User: The target is a peptidase M15B domain-containing protein.

Target sequence: MNRRDFLKVTAVPLFISAQNAFSMQNLNLLNPILDLEKIDIFEELPDEQNEKRDIYQDVFLESNYIKVLSSIRNKLKKIQSHVGYGNFNLISFDEIIKLADYISSIGSFSKEELDFFEYIFYYDPSIHGFYGQRISKNLTDKIDKNDVIKVSGTGHYLFKGHSHETYNRMLSDIGQSMVLTSGIRSIVKQSKLFLDKLANCEGNMSEASKSLAPPAYTYHTIADFDVGKKGFGYANFTPRFALTQEFIKMRSLKYIDMRYTINNRDGVRYEPWHVKVI

Starting minibinder sequence: DDDDEENRYEILEMKEIVKLLIAEFDNVKDEPDRKEELKLLSETATEKIAVFEKSGKDLADNEEYQEALERLKKAQSEINELLKEDEDEDED

This is the structural model for those sequences.
């Protein structure tokens, strides 16, 4: 279903970012936490816009991991709902272990679940076509909360100093129609995103890593951030962002670059929204 | 050579942007309520053409780049023809 057919079917008003209407309503609008962290919730939706390709040589997660994948995803969802979307962007692995032990409705992580976390963090993703640089050394690495600043109205954080100054300069040069769609991502946050994508790809690791770096491999942990156009919704996480005036202005700026260009060597699809802080 | 790689990146990005715009036009062109989307696409095409002509002066002799620019201009013309038809029908 293309976006226009989707809009006609859902009868969602066009003036409120209609291109994302029905799927967004089903996934986002009934969650009270969404009203406090709206833009962050768009990042968590499955990327349904991946280009069609031949998957004959793709590498899949072994079937014996499917149950543990489901179990971890359920616990991470409960943890995120409990701490809030903004705090989840900063939460450490040790903190989620303590939280799960403390809150009986979440439940402690099993040995199998902890082993899977370690596997997904430490494995070599070049086996499935991801060639990006490892950014995080240890699963237990954490973000120093003294080094971050909350970006008002976004539900996201940026590192104080260069990243935050770069973002503010972009707001000045591009305009207030630009919005931060993803800032700092803890290892835990990136793990949730990657595991959610992996589940949506039915275990296809090759496909998942085209859209989302494996947990140890995100530049969001050290500097980078994503931007979008206010009201563009889910399309901000597709190549269609490249059609916006915000992207045109962004591409003229000499103090940033694009992390995942159309011809990048990391095995990641074109990501016009992803700002490389330089 | 860094200049050759940067030029290749610019060419590939231009081709992708033109492809995306044409795909969006194809999605919209048969919709009964297309007028506002066509206006947006026409404005987008105008801005992209201006940017590409400025940025492309070092690429003026590159056939692949000029072909992509010609495709964009053709798409803009088709968008504007449909937009004109919609404005004429609104007056009837």
């Amino acid at each position: 279903m293309n976006r226009r057919d989707f809009l006609k079917v859902t009868a969602v008003p066009l003036f409120i970012s209609a291109q994302n209407a029905f799927s967004m309503q089903n996934l986002n609008l009934l969650n009270p936490i969404l009203d406090l962290e709206k833009i962050d919730i768009f990042e968590e939706l499955p990327d349904e816009q991946n280009e069609k390709r031949d998957i004959y040589q793709d590498v899949f997660l072994e079937s014996n991991y499917i149950k543990v994948l489901s179990s971890i995803r359920n616990k991470l969802k409960k943890i995120q709902s409990h701490v809030g979307y903004g705090n989840f962007n900063l939460i450490s692995f040790d903190e989620i272990i303590k939280l799960a032990d403390y809150i009986s409705s979440i439940g402690s992580f099993s040995k199998e679940e902890l082993d899977f976390f370690e596997y997904i963090f430490y494995y070599d993703p070049s086996i499935h076509g991801f060639y990006g640089q490892r950014i995080s050394k240890n699963l237990t690495d954490k973000i120093d909360k003294n080094d971050v600043i909350k970006v008002s109205g976004t539900g996201h954080y940026l590192f104080k100093g260069h990243s935050h100054e770069t973002y503010n300069r972009m707001l000045s040069d591009i305009g207030q129609s630009m919005v931060l769609t993803s800032g700092i991502r803890s290892i835990v946050k990136q793990s949730k995103l990657f595991l959610d994508k992996l589940a949506n790809c039915e275990g296809n690791m090759s496909e998942a890593s085209k859209s989302l770096a494996p947990p140890a491999y995100t530049y969001h942990t050290i500097a980078d951030f994503d931007v979008g156009k206010k009201g563009f919704g889910y399309a901000n996480f597709t190549p269609r962002f490249a059609l916006t005036q915000e992207f045109i202005k962004m591409r003229s700026l000499k103090y940033i670059d694009m992390r995942y260009t159309i011809n990048n060597r990391d095995g990641v699809r074109y990501e016009p929204w992803h700002v490389k802080v330089i | 050579d860094d200049d050759d790689e940067e030029n290749r990146y610019e060419i590939l990005e231009m081709k992708e942007i033109v492809k995306l715009l044409i795909a969006e036009f194809d999605n919209v062109k048969d919709e009964p309520d297309r007028k506002e989307e066509l206006k947006l696409l026409s404005e987008t095409a105008t801005e992209k053409i201006a940017v590409f002509e400025k940025s492309g002066k070092d690429l003026a002799d590159n056939e692949e780049y000029q072909e992509a620019l010609e495709r964009l201009k053709k798409a803009q013309s088709e968008i504007n023809e449909l937009l004109k038809e919609d404005e004429d029908e609104d007056e009837d």

Expert: Every structure and effect on binding described here comes from computation, not experiment.

User: In the first trial, do glutamine in place of the binder's Glu13, isoleucine in place of Leu21 and phenylalanine in place of Glu24 weaken the interaction?

Expert: Yes, they are predicted to weaken it. Originally, Glu13 forms a salt bridge with target Arg251 and a hydrogen bond with target Tyr270, Leu21 grazes target Leu243, and Glu24 pairs with target Arg240. The variant cannot be placed reliably, perhaps because both arginines lose their acidic partners. The starting design remains the template, the best so far.

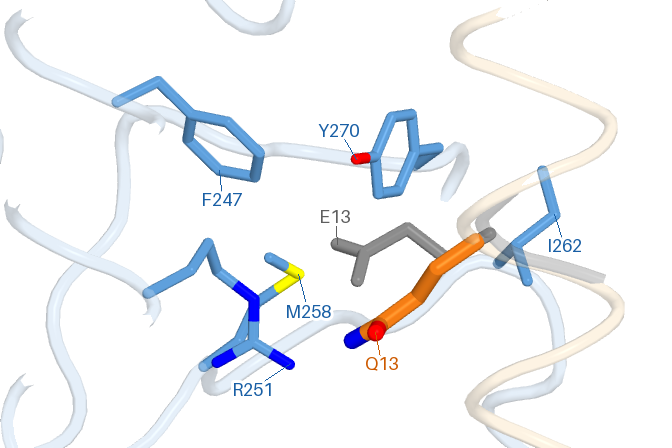
Glutamine in place of Glu13 near target Arg251 and Tyr270, with the old side chain gray, the new orange and target residues blue. The close-ups each come from a single predicted structure, whose polar contacts are dashed; some don't hold up in repeat predictions, and the text doesn't count them.

User: Is the interaction likely to be reinforced by arginine in place of Glu13 and isoleucine in place of Leu21?

Expert: No, it is predicted to be undermined. The binding geometry is uncertain, but arginine would put a positive charge beside target Arg251, plausibly turning attraction into repulsion.

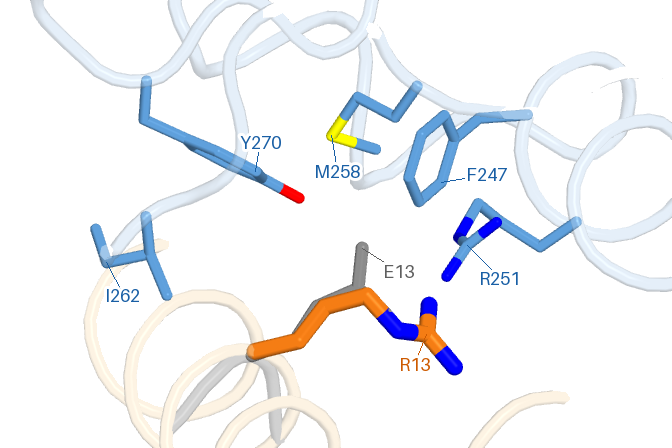
Arginine in place of Glu13, near target Arg251 and Tyr270.

User: How would methionine in place of Glu24 change the interaction?

Expert: It is expected to weaken it. No dependable pose emerges, but neutral methionine cannot keep the salt bridge to target Arg240, so this lone edit suggests that pairing matters.

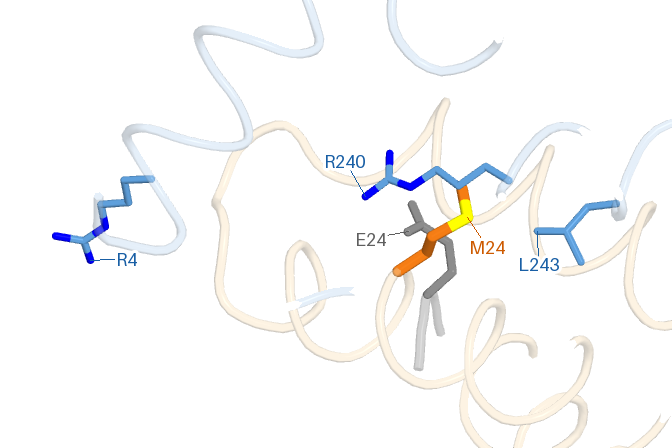
Methionine in place of Glu24, near target Arg240 and Leu243.

User: Would a variant with valine in place of Ile17, aspartate in place of Pro32 and isoleucine in place of Glu43 beat the template?

Expert: Probably not; it is predicted to fall short. Ile17 brushes the target's Ala242, Leu243 and Phe247, Glu43 grazes target Gln245, and Pro32 sits in a loop without lasting contact. The variant's placement is unclear, and these faint contacts don't explain the loss.

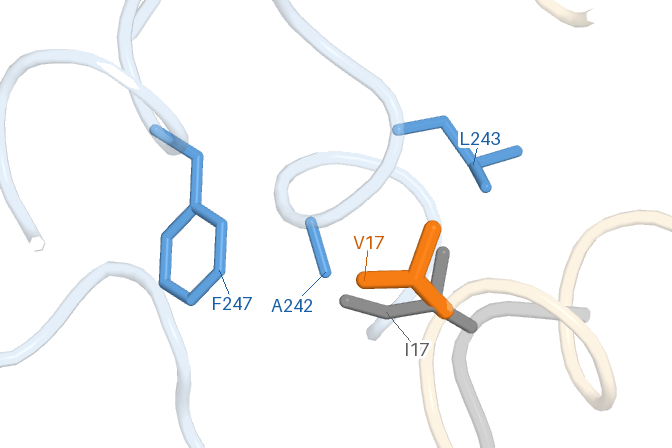
Valine in place of Ile17, near target Ala242, Leu243 and Phe247.

User: What does isoleucine in place of Glu13 do to binding?

Expert: It weakens predicted binding, leaving no trustworthy pose. Isoleucine can neither pair with target Arg251 nor hydrogen-bond to target Tyr270, which suggests the carboxylate is valuable here.

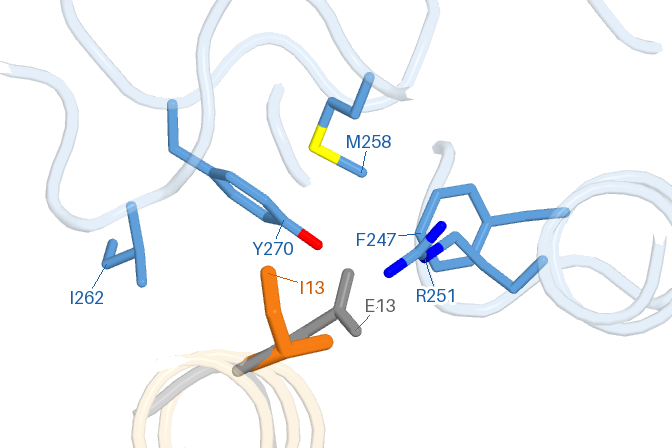
Isoleucine in place of Glu13, near target Arg251 and Tyr270.

User: Does glutamate in place of Tyr9 weaken the interaction?

Expert: No, the modelled interaction tightens. Tyr9, on the first helix, hydrogen-bonds to the target's Arg251 and rests against it, Thr261, Ile262 and Asn263. Glutamate still meets Thr261 and Asn263 and forms a salt bridge with Arg251. That attraction apparently outweighs losing the ring and binder Glu47's contact with target Gln245. Glu9 joins the template.

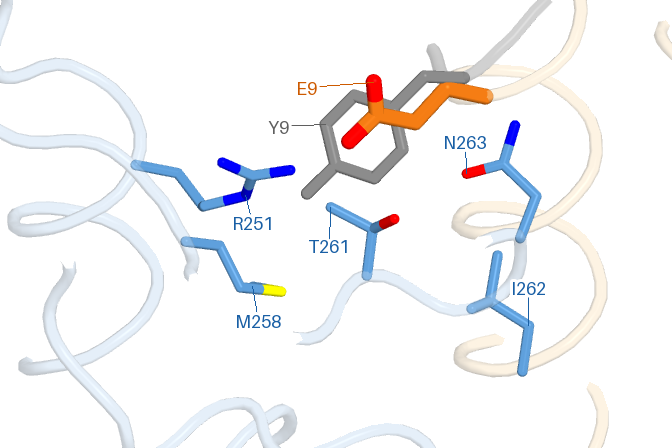
Glutamate in place of Tyr9, near target Arg251, Thr261 and Asn263.

User: Is the interaction likely to be reinforced by glutamine in place of Glu16?

Expert: No, the prediction is that it suffers. Both side chains lie against the target's Ile262 and Tyr270, but the binder shifts, losing Glu9's salt bridge to target Arg251 and Thr44's hydrogen bond to the backbone of target Leu243. The cost seems indirect.

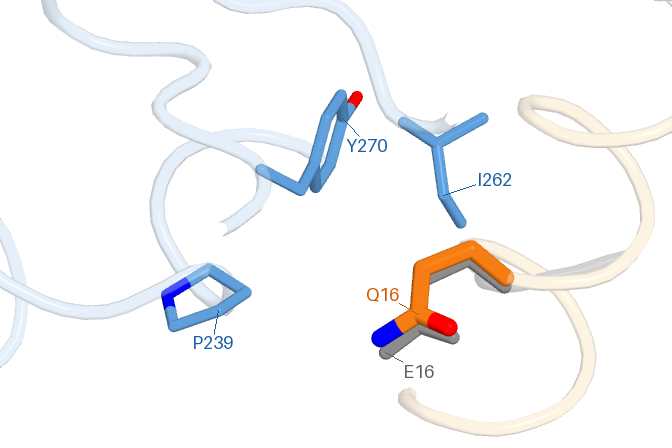
Glutamine in place of Glu16, near target Ile262 and Tyr270.

User: How would methionine in place of Glu13, histidine in place of Ile17 and lysine in place of Glu31 change the interaction?

Expert: They are expected to weaken it. His17 settles against the target's Ala242, Phe247 and Tyr270, hydrogen-bonding to the tyrosine, while loop position 31 stays uninvolved. Met13 merely leans on target Arg251, giving up the salt bridge and the bond to Tyr270. The binder's Glu9 salt bridge and Thr44 hydrogen bond also disappear. These losses probably outweigh the histidine's gains.

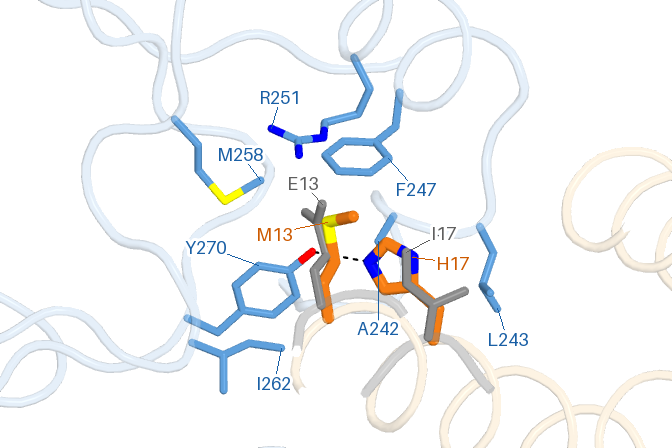
Methionine in place of Glu13 and histidine in place of Ile17, near target Phe247, Arg251 and Tyr270.

User: Assuming a variant with tryptophan in place of Leu20 were built, would it beat the template?

Expert: Probably not; it is predicted to fall far short. Leu20 fits against the target's nonpolar Pro239 and Leu243. Tryptophan yields no reliable pose, possibly because its rings are too bulky for that spot.

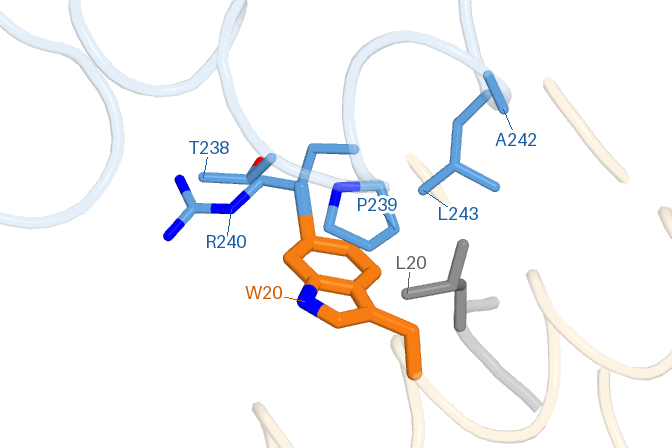
Tryptophan in place of Leu20, near target Pro239 and Leu243.

User: What do histidine in place of Arg8, tyrosine in place of Glu24 and serine in place of Thr44 do to binding?

Expert: They greatly weaken computed binding and leave the pose unresolved. Arg8 only skims target Asn263, but Glu24 pairs with target Arg240, and Thr44 both touches target Leu243 and bonds to its backbone. Losing the glutamate's charge and the threonine's methyl group could each contribute.

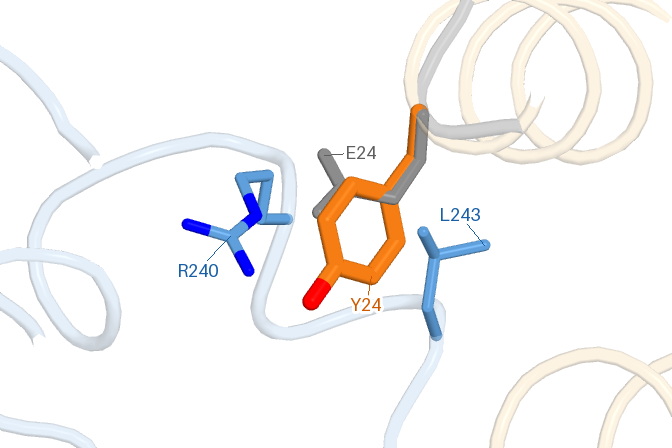
Tyrosine in place of Glu24, near target Arg240 and Leu243.

User: Do tyrosine in place of Glu5 and lysine in place of Leu12 weaken the interaction?

Expert: Yes, they are predicted to weaken it sharply. Glu5 hardly reaches the target's Asn263 and Arg265, whereas Leu12 nestles against its Ile262 and Asn263. A charge beside that isoleucine may be costly, though paired edits and an uncertain pose leave the cause open.

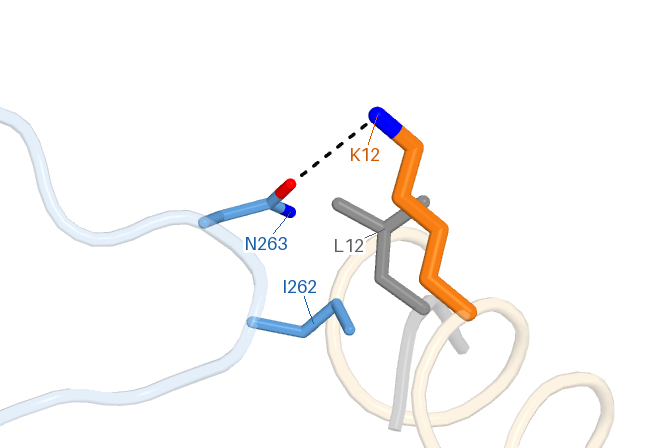
Lysine in place of Leu12, near target Ile262 and Asn263.

User: Is the interaction likely to be reinforced by valine in place of Glu16, lysine in place of Asp30 and tryptophan in place of Lys48?

Expert: Yes, it is predicted to be greatly reinforced. On the second helix, Trp48 keeps lysine's contact with target Ile248 and its hydrogen bond to the backbone of target Ala242, and also reaches the target's Phe247 and Arg251. Val16 retains the target's Ile262 and Tyr270 and adds Leu45, while position 30 has no lasting contact. Better nonpolar coverage is a plausible cause, but no edit is isolated.

The binder also shifts. Glu5 hydrogen-bonds to target Asn263, Glu9 trades its salt bridge for bonds to the target backbone at Ile262 and Asn263, and Glu13 lets go of target Tyr270. All three edits enter the template.

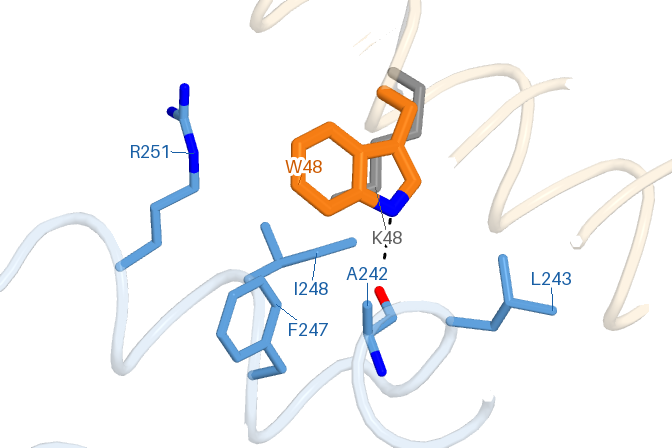
Tryptophan in place of Lys48, near target Ala242, Phe247, Ile248 and Arg251.

User: How would aspartate in place of Glu47 and alanine in place of Leu82 change the interaction?

Expert: They are expected to strengthen it. The shorter Asp47 keeps a hydrogen bond to target Gln245 but no longer meets target Ile248. Position 82, on the third helix, has no steady contact either way. The contacts don't explain the gain. Both edits carry forward.

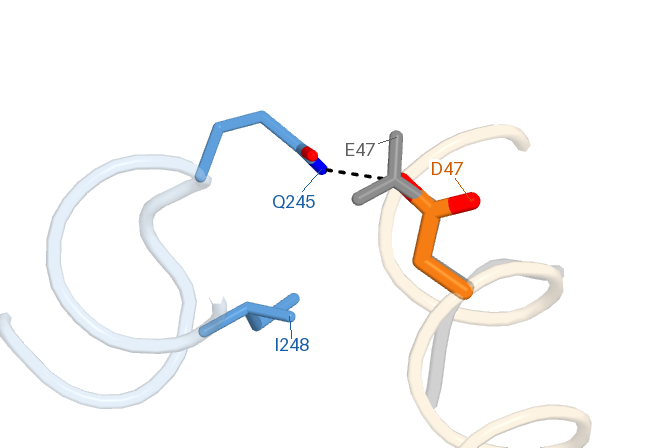
Aspartate in place of Glu47, near target Gln245 and Ile248.

User: If built, would a variant with aspartate in place of Leu20 beat the template?

Expert: Probably not; its computed binding falls far short. Asp20 still touches target Leu243 but loses target Pro239, and the binder moves, with Glu9 gaining a hydrogen bond to target Thr261. A short, charged side chain probably suits this nonpolar patch poorly.

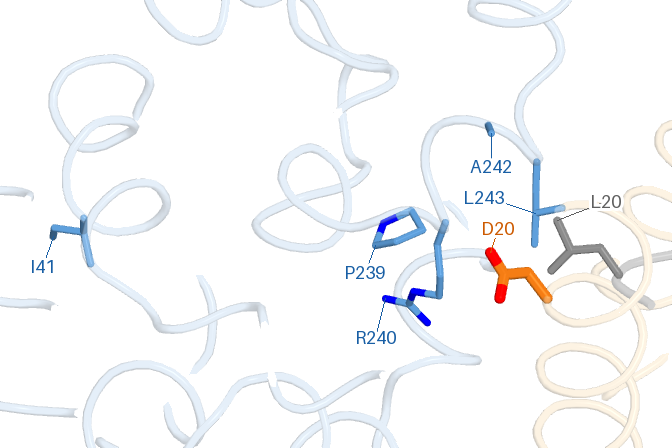
Aspartate in place of Leu20, near target Pro239 and Leu243.

User: What does isoleucine in place of Arg8 do to binding?

Expert: Nothing notable; predicted binding holds steady. In this template, Arg8 forms a salt bridge with target Glu48, whereas isoleucine just brushes target Asn263 in a shifted pose. That bridge appears dispensable, though the template keeps Arg8.

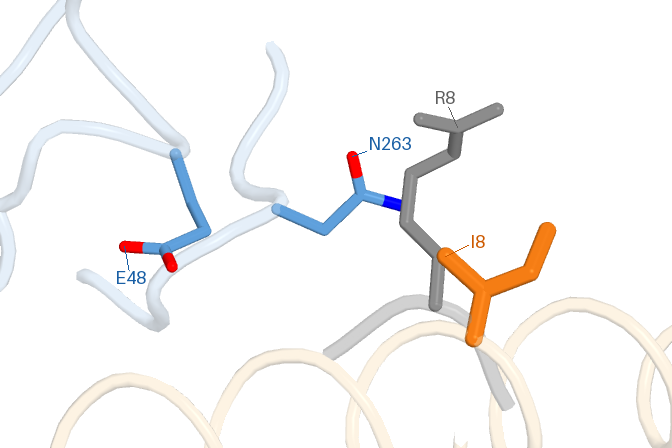
Isoleucine in place of Arg8, near target Glu48 and Asn263.

User: Do isoleucine in place of Leu12 and glutamine in place of Glu13 weaken the interaction?

Expert: Yes, the modelled interaction weakens greatly. Ile12 keeps the target's Pro46 but loses its Ile262 and Asn263. Gln13 hydrogen-bonds to target Tyr270 instead of pairing with target Arg251. The binder shifts to touch the target's Asp40 and Glu44, and Glu9 loses its bonds to the target backbone. Either edit could be responsible.

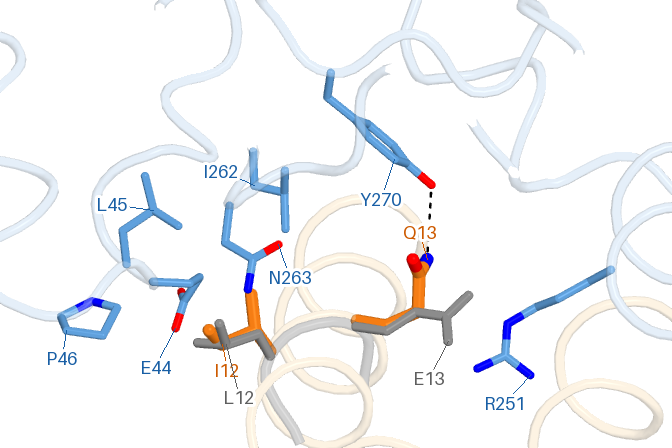
Isoleucine in place of Leu12 and glutamine in place of Glu13, near target Pro46, Arg251, Ile262 and Tyr270.

User: Is the interaction likely to be reinforced by tryptophan in place of Val16, methionine in place of Leu20 and phenylalanine in place of Asn27?

Expert: No, it is predicted to be badly undermined. Trp16 keeps the target's Ile262 but exchanges its Tyr270 for Pro46. Met20 adds target Phe42 to leucine's contacts, and position 27 stays unengaged. The pose shifts, perhaps to accommodate the extra bulk.

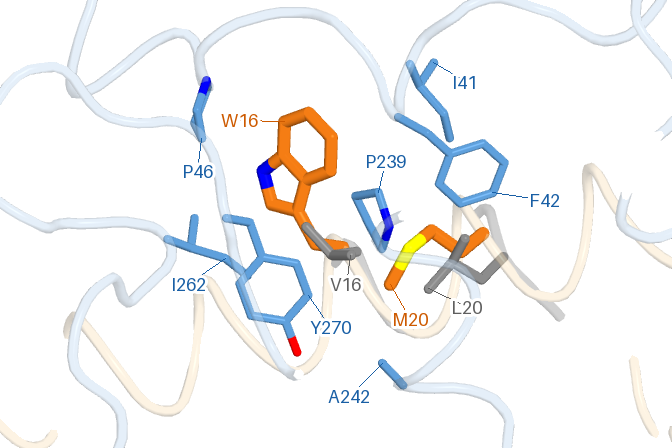
Tryptophan in place of Val16 and methionine in place of Leu20, near target Phe42, Pro46, Pro239 and Ile262.

User: Which design is best overall?

Expert: The one carrying Glu9, Val16, Lys30, Asp47, Trp48 and Ala82, which has a confidently modelled interface and is predicted to bind far better than the start.

Its sequence: DDDDEENREEILEMKVIVKLLIAEFDNVKKEPDRKEELKLLSETATDWIAVFEKSGKDLADNEEYQEALERLKKAQSEINEALKEDEDEDED

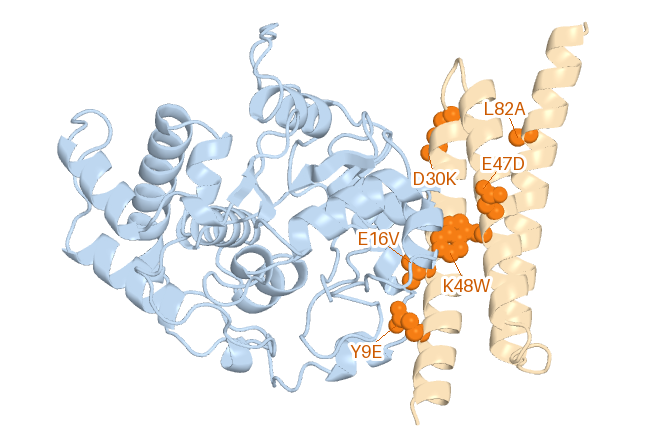
The final complex, with the target pale blue, the binder pale orange and changed side chains as orange spheres.

User: What does this target want from a binder?

Expert: The predictions favor acids facing its arginines: binder Glu13, joined by Glu10, at Arg251, and binder Glu24 at Arg240. They also favor binder Glu9, which ends up bonded to the target backbone at Ile262 and Asn263.

Along the first helix, they favor moderately sized nonpolar side chains: Leu12 and Val16 around target Ile262, and Leu20 against target Pro239 and Leu243. On the second, Thr44 and Asp47 supply hydrogen bonds and Trp48 covers the target's Phe247, Ile248 and Arg251, though Val16, Asp47 and Trp48 are supported only by combined edits.

The predictions argue against removing the charge at binder positions 13 or 24, placing tryptophan or aspartate at 20 and, less certainly, replacing Leu12 or putting a large ring at 16.